The binder covers a surface of bacterial dienelactone hydrolase built mostly from loops, with small contributions from helices and a strand. Nonpolar and aromatic side chains lie here among several arginines. The structures and outcomes below are all computed, and none rests on a binding measurement.

Target sequence: MKFDRFFIPSREAGVQLEIAAASPQHDGPYPTIIFNHGSTGIGRNKSLYRRTISPAVVANYFTNRGWMILFPQRRGRGKSGGIYGEGLAQDGSGYSCDVDIAIAGFERAIEDVDAVVDHLRERPDVDQSQLAIAGVSRGGILAIAYAGMRPNTFKGAINFNGGWLGRACPSHEIVNPNLFERGASAGIATLWLHGSYDQYYRIGHCRKNFERFTAAGGQGKFVSAPMGHALMFKPALWKNHIDQYLDSL

Starting binder, a 65-residue minibinder: MTILEYMKKRLSKKAYDEFLDFYILFQPDDLPDDEDQIYYKLTLDGIIEVFTNGGKVIGSLKVKK

The predicted pose of the binder on its target:
Amino acid sequence: MKFDRFFIPSREAGVQLEIAAASPQHDGPYPTIIFNHGSTGIGRNKSLYRRTISPAVVANYFTNRGWMILFPQRRGRGKSGGIYGEGLAQDGSGYSCDVDIAIAGFERAIEDVDAVVDHLRERPDVDQSQLAIAGVSRGGILAIAYAGMRPNTFKGAINFNGGWLGRACPSHEIVNPNLFERGASAGIATLWLHGSYDQYYRIGHCRKNFERFTAAGGQGKFVSAPMGHALMFKPALWKNHIDQYLDSL
Amino acid sequence: MTILEYMKKRLSKKAYDEFLDFYILFQPDDLPDDEDQIYYKLTLDGIIEVFTNGGKVIGSLKVKK
């Protein structure tokens, strides 16, 4: 696979986003997937904010399937500009359990994905008829919600272990399903991949999120596998599901 | 010794870099219950496993040492 790294303008004036990218060895244009990173726990581990997240396991998978994959770093993460602020409490305790603060943080992340889509529209090496969005943890719920909030953008959406607030916040029972429901209007089939032993987003909560999503008109398939929060790092458990999903697009 | 110090001493620079992408998913501060606390094991053939106090393997990563 071919690697690239570049910067794009964000929707915040004077602030750029770092993009790490991997593409197949053959020439484009490519079907293209945006892969959204998660968090660094409850938001307190600032030393990890500056690590560029571009996991080789998914880069290898998607490029072997002929897809270009982009790993945008949201504001304040990786080498992107701005200050990381996706729903942090003012007292420094980590992510706020306050519903309004959590949702405002989510809306900020949506704006960063908008900037990436703006960039994709300008690329001659992107097959504009074959766009997909995916992510892990916070990036997973971001991907599902974005597809519904910006309909007619993506033909596929893939959620690895998705959630916004962790279970240390009682409000996760309100915030997570409400954010997933924003994806219900996407008009596309979605793929949800969850670890049965995920201790951050427990499988029962994830099933309820999917049930709320489908009750609101969302389409897709819920897959659970015998793994925890790092299901993404075990392709043997998800490869065939994504193969079938991509073949159906 | 922290798990980061332990892994840095035992893994190649490339393998440690892969470990960090994996490590980010298992931040201890996000786990309020004692039975959900985690520990790491590194095998001689380069498999990193994450276990809970309850005994479940909740993640694994094969790295090139």
């Amino acid at each position: 696979m071919k690697f690239d790294r570049f910067f794009i303008p964000s929707r915040e004036a004077g602030v750029q986003l770092e993009i790490a990218a991997a593409s197949p060895q053959h020439d484009g244009p490519y079907p293209t997937i945006i892969f959204n990173h998660g968090s660094t726990g409850i938001g307190r581990n600032k030393s990890l904010y500056r690590r560029t997240i571009s996991p080789a396991v998914v880069a290898n998978y998607f490029t072997n399937r002929g897809w270009m994959i982009l790993f945008p770093q949201r504001r304040g993460r990786g080498k992107s500009g701005g200050i990381y602020g996706e729903g942090l409490a003012q007292d420094g305790s980590g992510y706020s359990c306050d519903v309004d603060i959590a949702i405002a943080g989510f809306e900020r992340a949506i704006e960063d994905v908008d900037a990436v889509v703006d960039h994709l529209r300008e690329r001659p090496d992107v097959d504009q008829s074959q766009l997909a969005i995916a992510g892990v943890s916070r990036g997973g719920i971001l991907a599902i919600a974005y597809a519904g909030m910006r309909p007619n953008t993506f033909k596929g959406a893939i959620n690895f272990n998705g959630g916004w607030l962790g279970r240390a916040c009682p409000s996760h029972e309100i915030v997570n399903p409400n954010l997933f429901e924003r994806g219900a209007s996407a008009g596309i089939a979605t793929l949800w991949l969850h670890g049965s032993y995920d201790q951050y987003y427990r499988i029962g909560h994830c099933r309820k999120n999917f049930e709320r999503f489908t009750a609101a008109g969302g389409q897709g398939k819920f897959v659970s596998a015998p793994m925890g929060h790092a299901l993404m790092f075990k392709p043997a458990l998800w490869k065939n599901h994504i193969d079938q999903y991509l073949d159906s697009l | 010794m922290t798990i980061l110090e332990y892994m840095k001493k035992r893994l190649s620079k490339k393998a440690y870099d892969e470990f960090l992408d994996f490590y980010i998913l298992f931040q201890p501060d996000d786990l309020p219950d004692d039975e959900d606390q985690i520990y790491y094991k590194l095998t001689l053939d380069g498999i990193i496993e994450v276990f809970t106090n309850g005994g479940k393997v909740i993640g694994s990563l094969k790295v090139k040492k």

The binder meets this surface with its second helix, the following loop, and the region leading into its third strand. Each mutant is compared with the parent sequence, meaning the best design so far.

## Positions 21 and 56

The first mutant changes D to L at position 21 and K to R at position 56. According to the prediction, it binds far worse than the parent sequence, and no reliable complex emerges. Binder D21 forms a salt bridge with target R51 and rests against F233, while binder K56 lies against target Y197. Leucine cannot keep the salt bridge, a plausible cost, but the mutations are not tested separately.

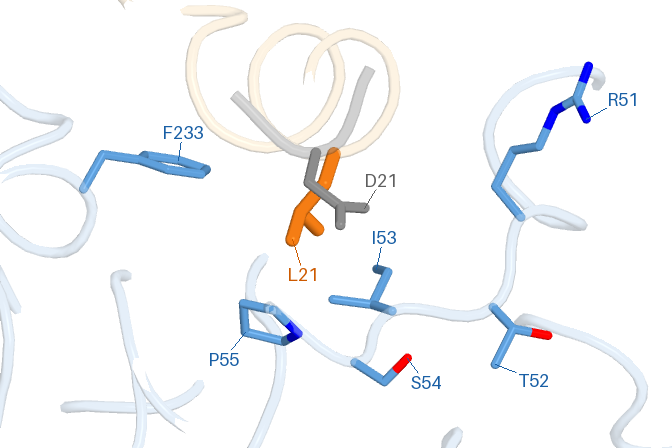
D to L at position 21, near target R51 and F233, with the old side chain gray, the new one orange and target residues blue. Here and below, any dashes link polar atoms that lie close in one sampled model; some don't hold up in repeat predictions, and the text doesn't count them.

## Position 59

Carrying G to Y at position 59, the binder forms a weaker predicted interaction. Glycine only grazes target M227, whereas tyrosine reaches M227, A230 and K234. However, binder D21, L25 and K56 lose contact with target F233, A230 and Y197, respectively, suggesting that the ring displaces its neighbors.

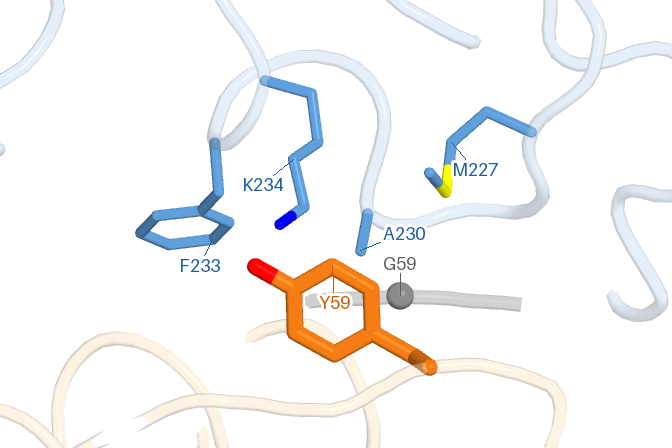
G to Y at position 59, with target M227, A230, F233 and K234.

## Positions 25 and 29

For L to F at position 25 with D to E at position 29, predicted affinity falls sharply, leaving no dependable placement. Binder L25 sits against target V136, A230 and F233, and binder D29 pairs with target R44. Both replacements keep the chemistry but add size, so either could spoil a close fit.

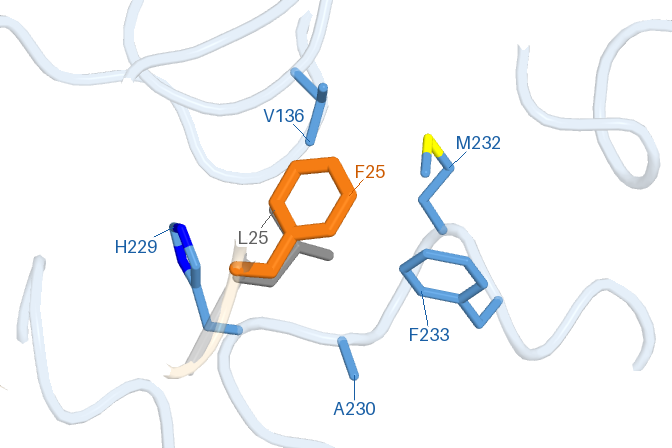
L to F at position 25, with target V136, A230 and F233.

## Position 22

Should the binder carry F to V at position 22, its affinity is expected to fall. Phenylalanine contacts target A230 and F233, but valine keeps only F233. The short, branched side chain apparently lacks the reach to cover this nonpolar patch.

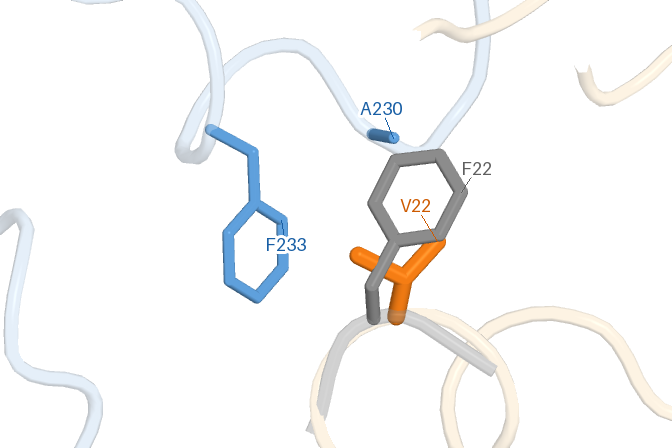
F to V at position 22, with target A230 and F233.

## Position 20

With L to E at position 20, the prediction has the mutant binding worse than the parent sequence. Leucine lies along target R51, and glutamate keeps that contact while adding a salt bridge. Binder D17 and D21 already pair with this arginine, so another acid may bring more repulsion and desolvation cost than benefit.

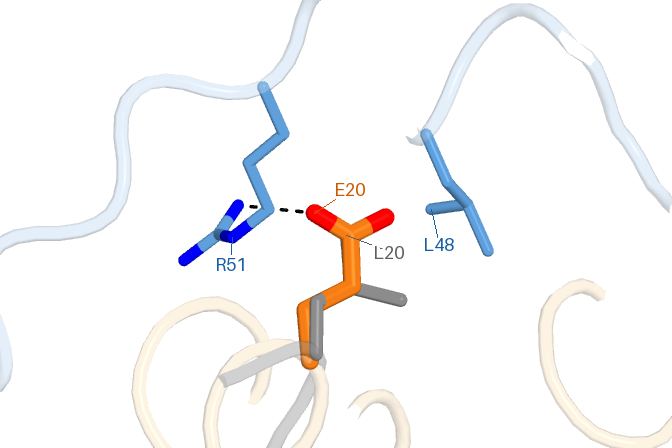
L to E at position 20, with target L48 and R51.

## Positions 22 and 58

Carrying F to W at position 22 and I to M at position 58, the binder has a much weaker predicted interaction and no trustworthy arrangement on the target. Tryptophan may be too bulky beside target A230 and F233. Alternatively, methionine may unsettle the strand where binder I58 contacts target Q199 and makes a backbone hydrogen bond with G228.

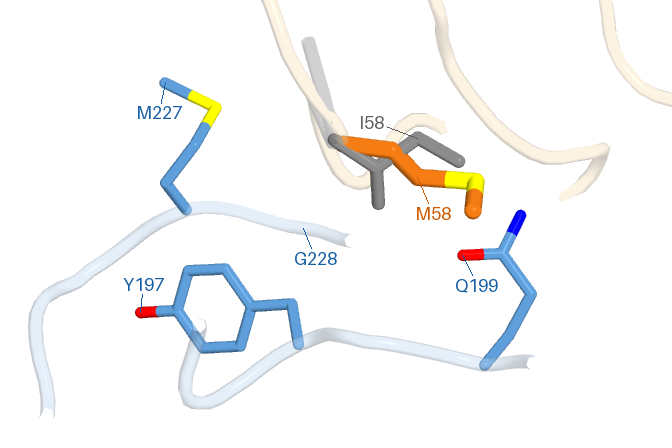
I to M at position 58, overlaid on the earlier pose, with target Y197, Q199, M227 and G228.

## Positions 56 and 57

For K to N at position 56 with V to P at position 57, predicted affinity rises. Asparagine preserves the contact with target Y197, and proline settles against that ring, which valine only brushed. Binder I58 gains a backbone hydrogen bond with target A230. Proline may stiffen the approach to the strand, although neither mutation can be credited alone. Both enter the parent sequence.

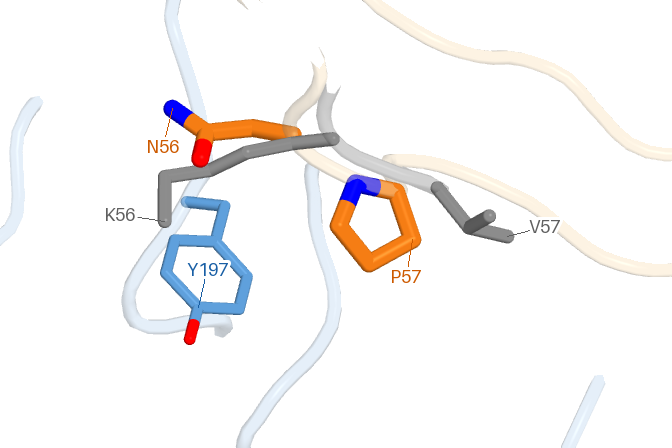
V to P at position 57 and K to N at position 56, with target Y197.

## Position 22 again

Should the binder carry F to M at position 22, its affinity is expected to rise. Methionine touches the same target residues, A230 and F233, so the contacts alone do not explain the gain. It may combine the reach that valine lacks with more flexibility than a ring allows. The mutation is carried forward.

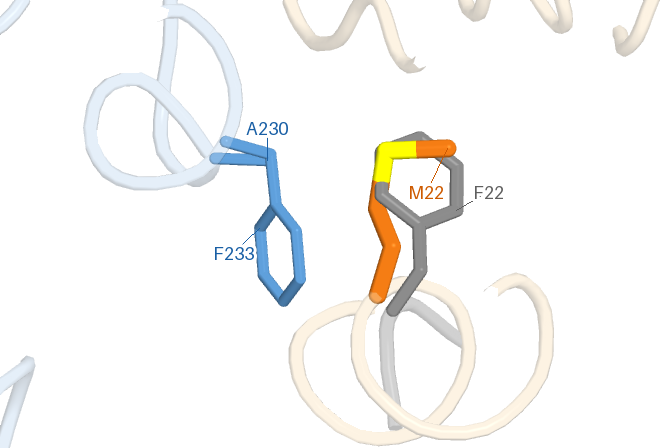
F to M at position 22, with target A230 and F233.

## Position 27

According to the prediction, the mutant with Q to E at position 27 binds about as well as the parent sequence. Glutamine contacts target T40 and G41 and hydrogen-bonds through its backbone to Y200. Glutamate trades these for target L48, apparently an even exchange, and is not retained.

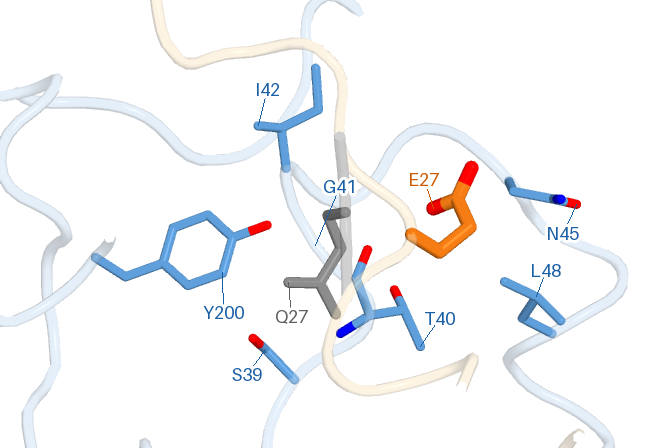
Q to E at position 27, with target T40, G41, L48 and Y200.

## Positions 36 and 44

Carrying D to K at position 36 and L to K at position 44, the binder forms a stronger predicted interaction. Binder D36 gives up salt bridges with target R167 and R202, neither lysine makes a lasting target contact, and position 44 had none before. The benefit may come indirectly from the loop: binder D29 gains a hydrogen bond to the backbone of target I42 and contact with Y95, while binder D30 reaches target G166. Both mutations join the parent sequence, their separate contributions unknown.

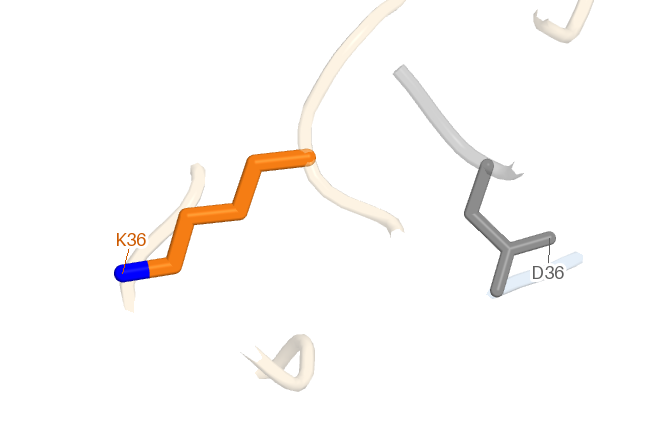
D to K at position 36, with the old binder overlaid on the new pose and no target residue close enough to draw.

## Positions 31 and 58

For L to F at position 31 with I to V at position 58, predicted affinity drops steeply. Binder L31 normally contacts target Q199 and Y200, while binder I58 lies against target Y197, Q199 and G228. The mutant docks differently, with phenylalanine near target R5, A20 and T52 and valine out of steady contact. Either size change could be responsible.

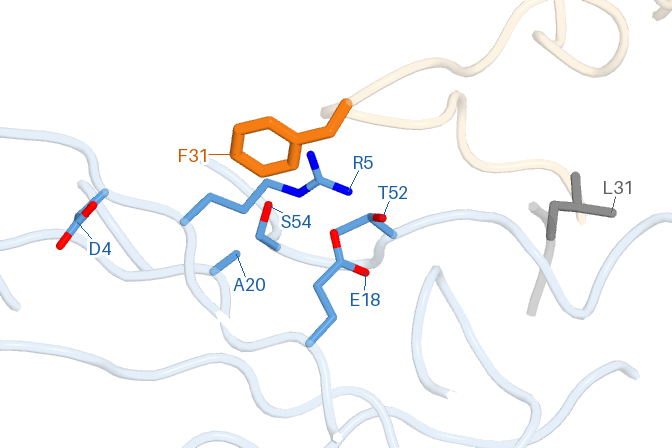
L to F at position 31, with the old binder overlaid on the new pose, near target R5, A20 and T52.

## Position 56

Should the binder carry N to Y at position 56, its affinity is expected to fall greatly, and no credible complex is found. Asparagine rests against target Y197. Two tyrosines could in principle stack, but this position may lack room for a rigid ring.

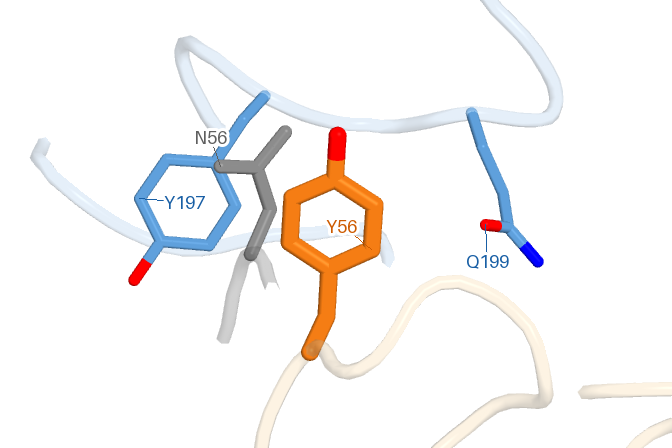
N to Y at position 56, with target Y197 and Q199.

## Positions 28 and 38

With P to A at position 28 and I to N at position 38, predicted binding is about that of the parent sequence, which is kept. Alanine moves closer to target Y200 than proline and hydrogen-bonds to it through the backbone, but binder Q27 loses its own such bond. Position 38 remains at the fringe of target Q199. Gains and losses seem to cancel.

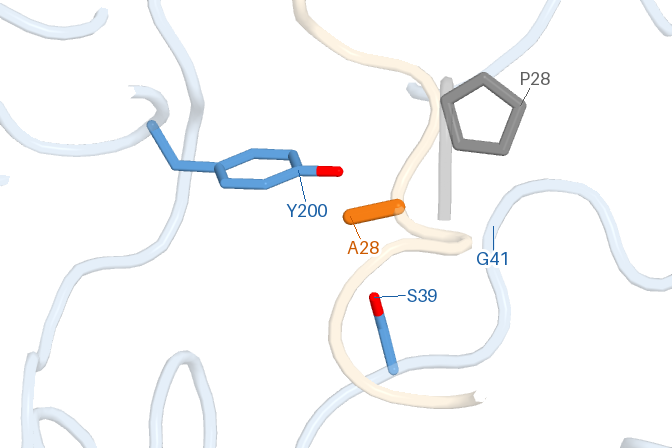
P to A at position 28, with the old binder overlaid on the new pose, near target S39, G41 and Y200.

## Positions 31 and 38

Carrying L to A at position 31 and I to E at position 38, the binder forms a weaker predicted interaction. Alanine loses leucine's contacts with target Q199 and Y200, glutamate remains peripheral, and binder D29 leaves target I42 and Y95. Leucine may brace the loop, though the new charge could also contribute.

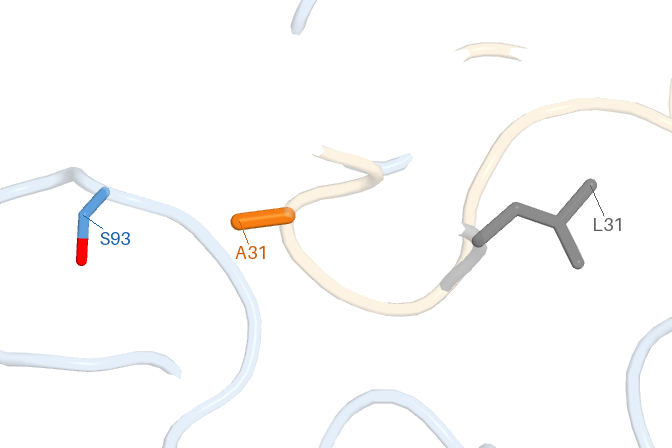
L to A at position 31, with the old binder overlaid on the new pose, near target S93.

## Position 60

For S to A at position 60, predicted affinity falls sharply. Serine only skims target M227, F233 and K234, and alanine makes no steady contact. Binder L25, Q27 and P57 also lose contacts. The hydroxyl may support the binder's local structure, but the contacts do not explain so large an effect.

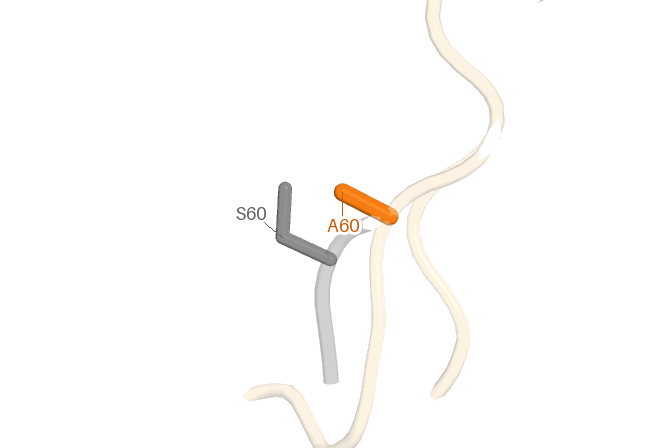
S to A at position 60, with the old binder overlaid on the new pose and no target residue close enough to draw.

## Positions 25 and 28

Should the binder carry L to M at position 25 and P to A at position 28, its affinity is expected to fall greatly. Methionine keeps target F233 and gains H229 and a backbone hydrogen bond to Y200, but loses V136 and A230. Binder M22 also leaves target A230, while alanine again contacts target Y200. Since that alanine was tolerated in another pairing, methionine is the likelier cause.

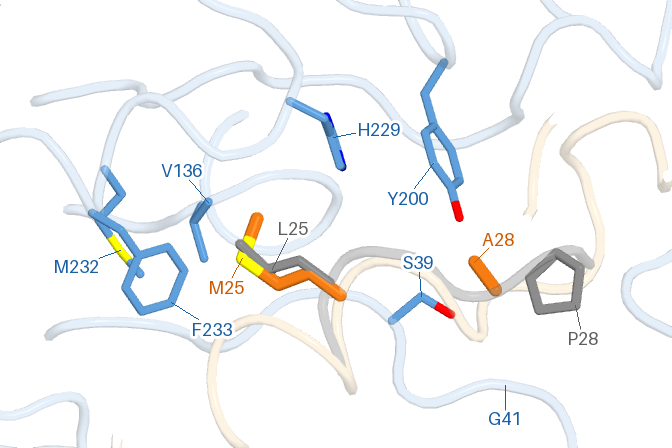
L to M at position 25 and P to A at position 28, with target V136, Y200, H229 and F233.

## What the target wants

The best design combines F to M at position 22, D to K at 36, L to K at 44, K to N at 56 and V to P at 57. It is predicted to bind far better than the starting binder.

Final sequence: MTILEYMKKRLSKKAYDEFLDMYILFQPDDLPDDEKQIYYKLTKDGIIEVFTNGGNPIGSLKVKK

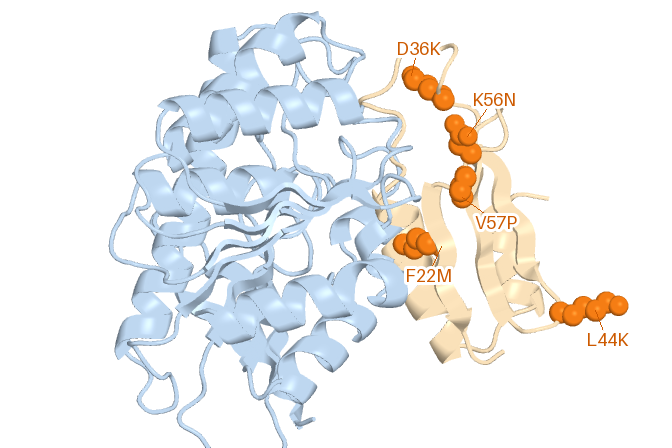
The final complex, with the target pale blue, the binder pale orange and side chains that differ from the start as orange spheres.

The predictions favor well-fitted nonpolar side chains on the binder's helix: methionine at 22 and leucine at 25 against target A230 and F233. Around target R51, they favor aspartates at binder positions 17 and 21 with leucine at 20.

In the binder's loop, the favored design places D29 against target R44 and I42, L31 against target Q199 and Y200, and E35 against target R167 and R202. Binder N56 and P57 cover target Y197, while I58 ties the strand to the target's backbone at H229 and A230.

The predictions disfavor aromatic rings at binder positions 56 and 59, valine at 22, an extra acid at 20 and alanine at 60. Replacements at 21, 25, 29, 31 and 58 also fare poorly, though only as parts of paired mutations. Across this surface, preserving the fit appears to matter more than adding salt bridges or bulk.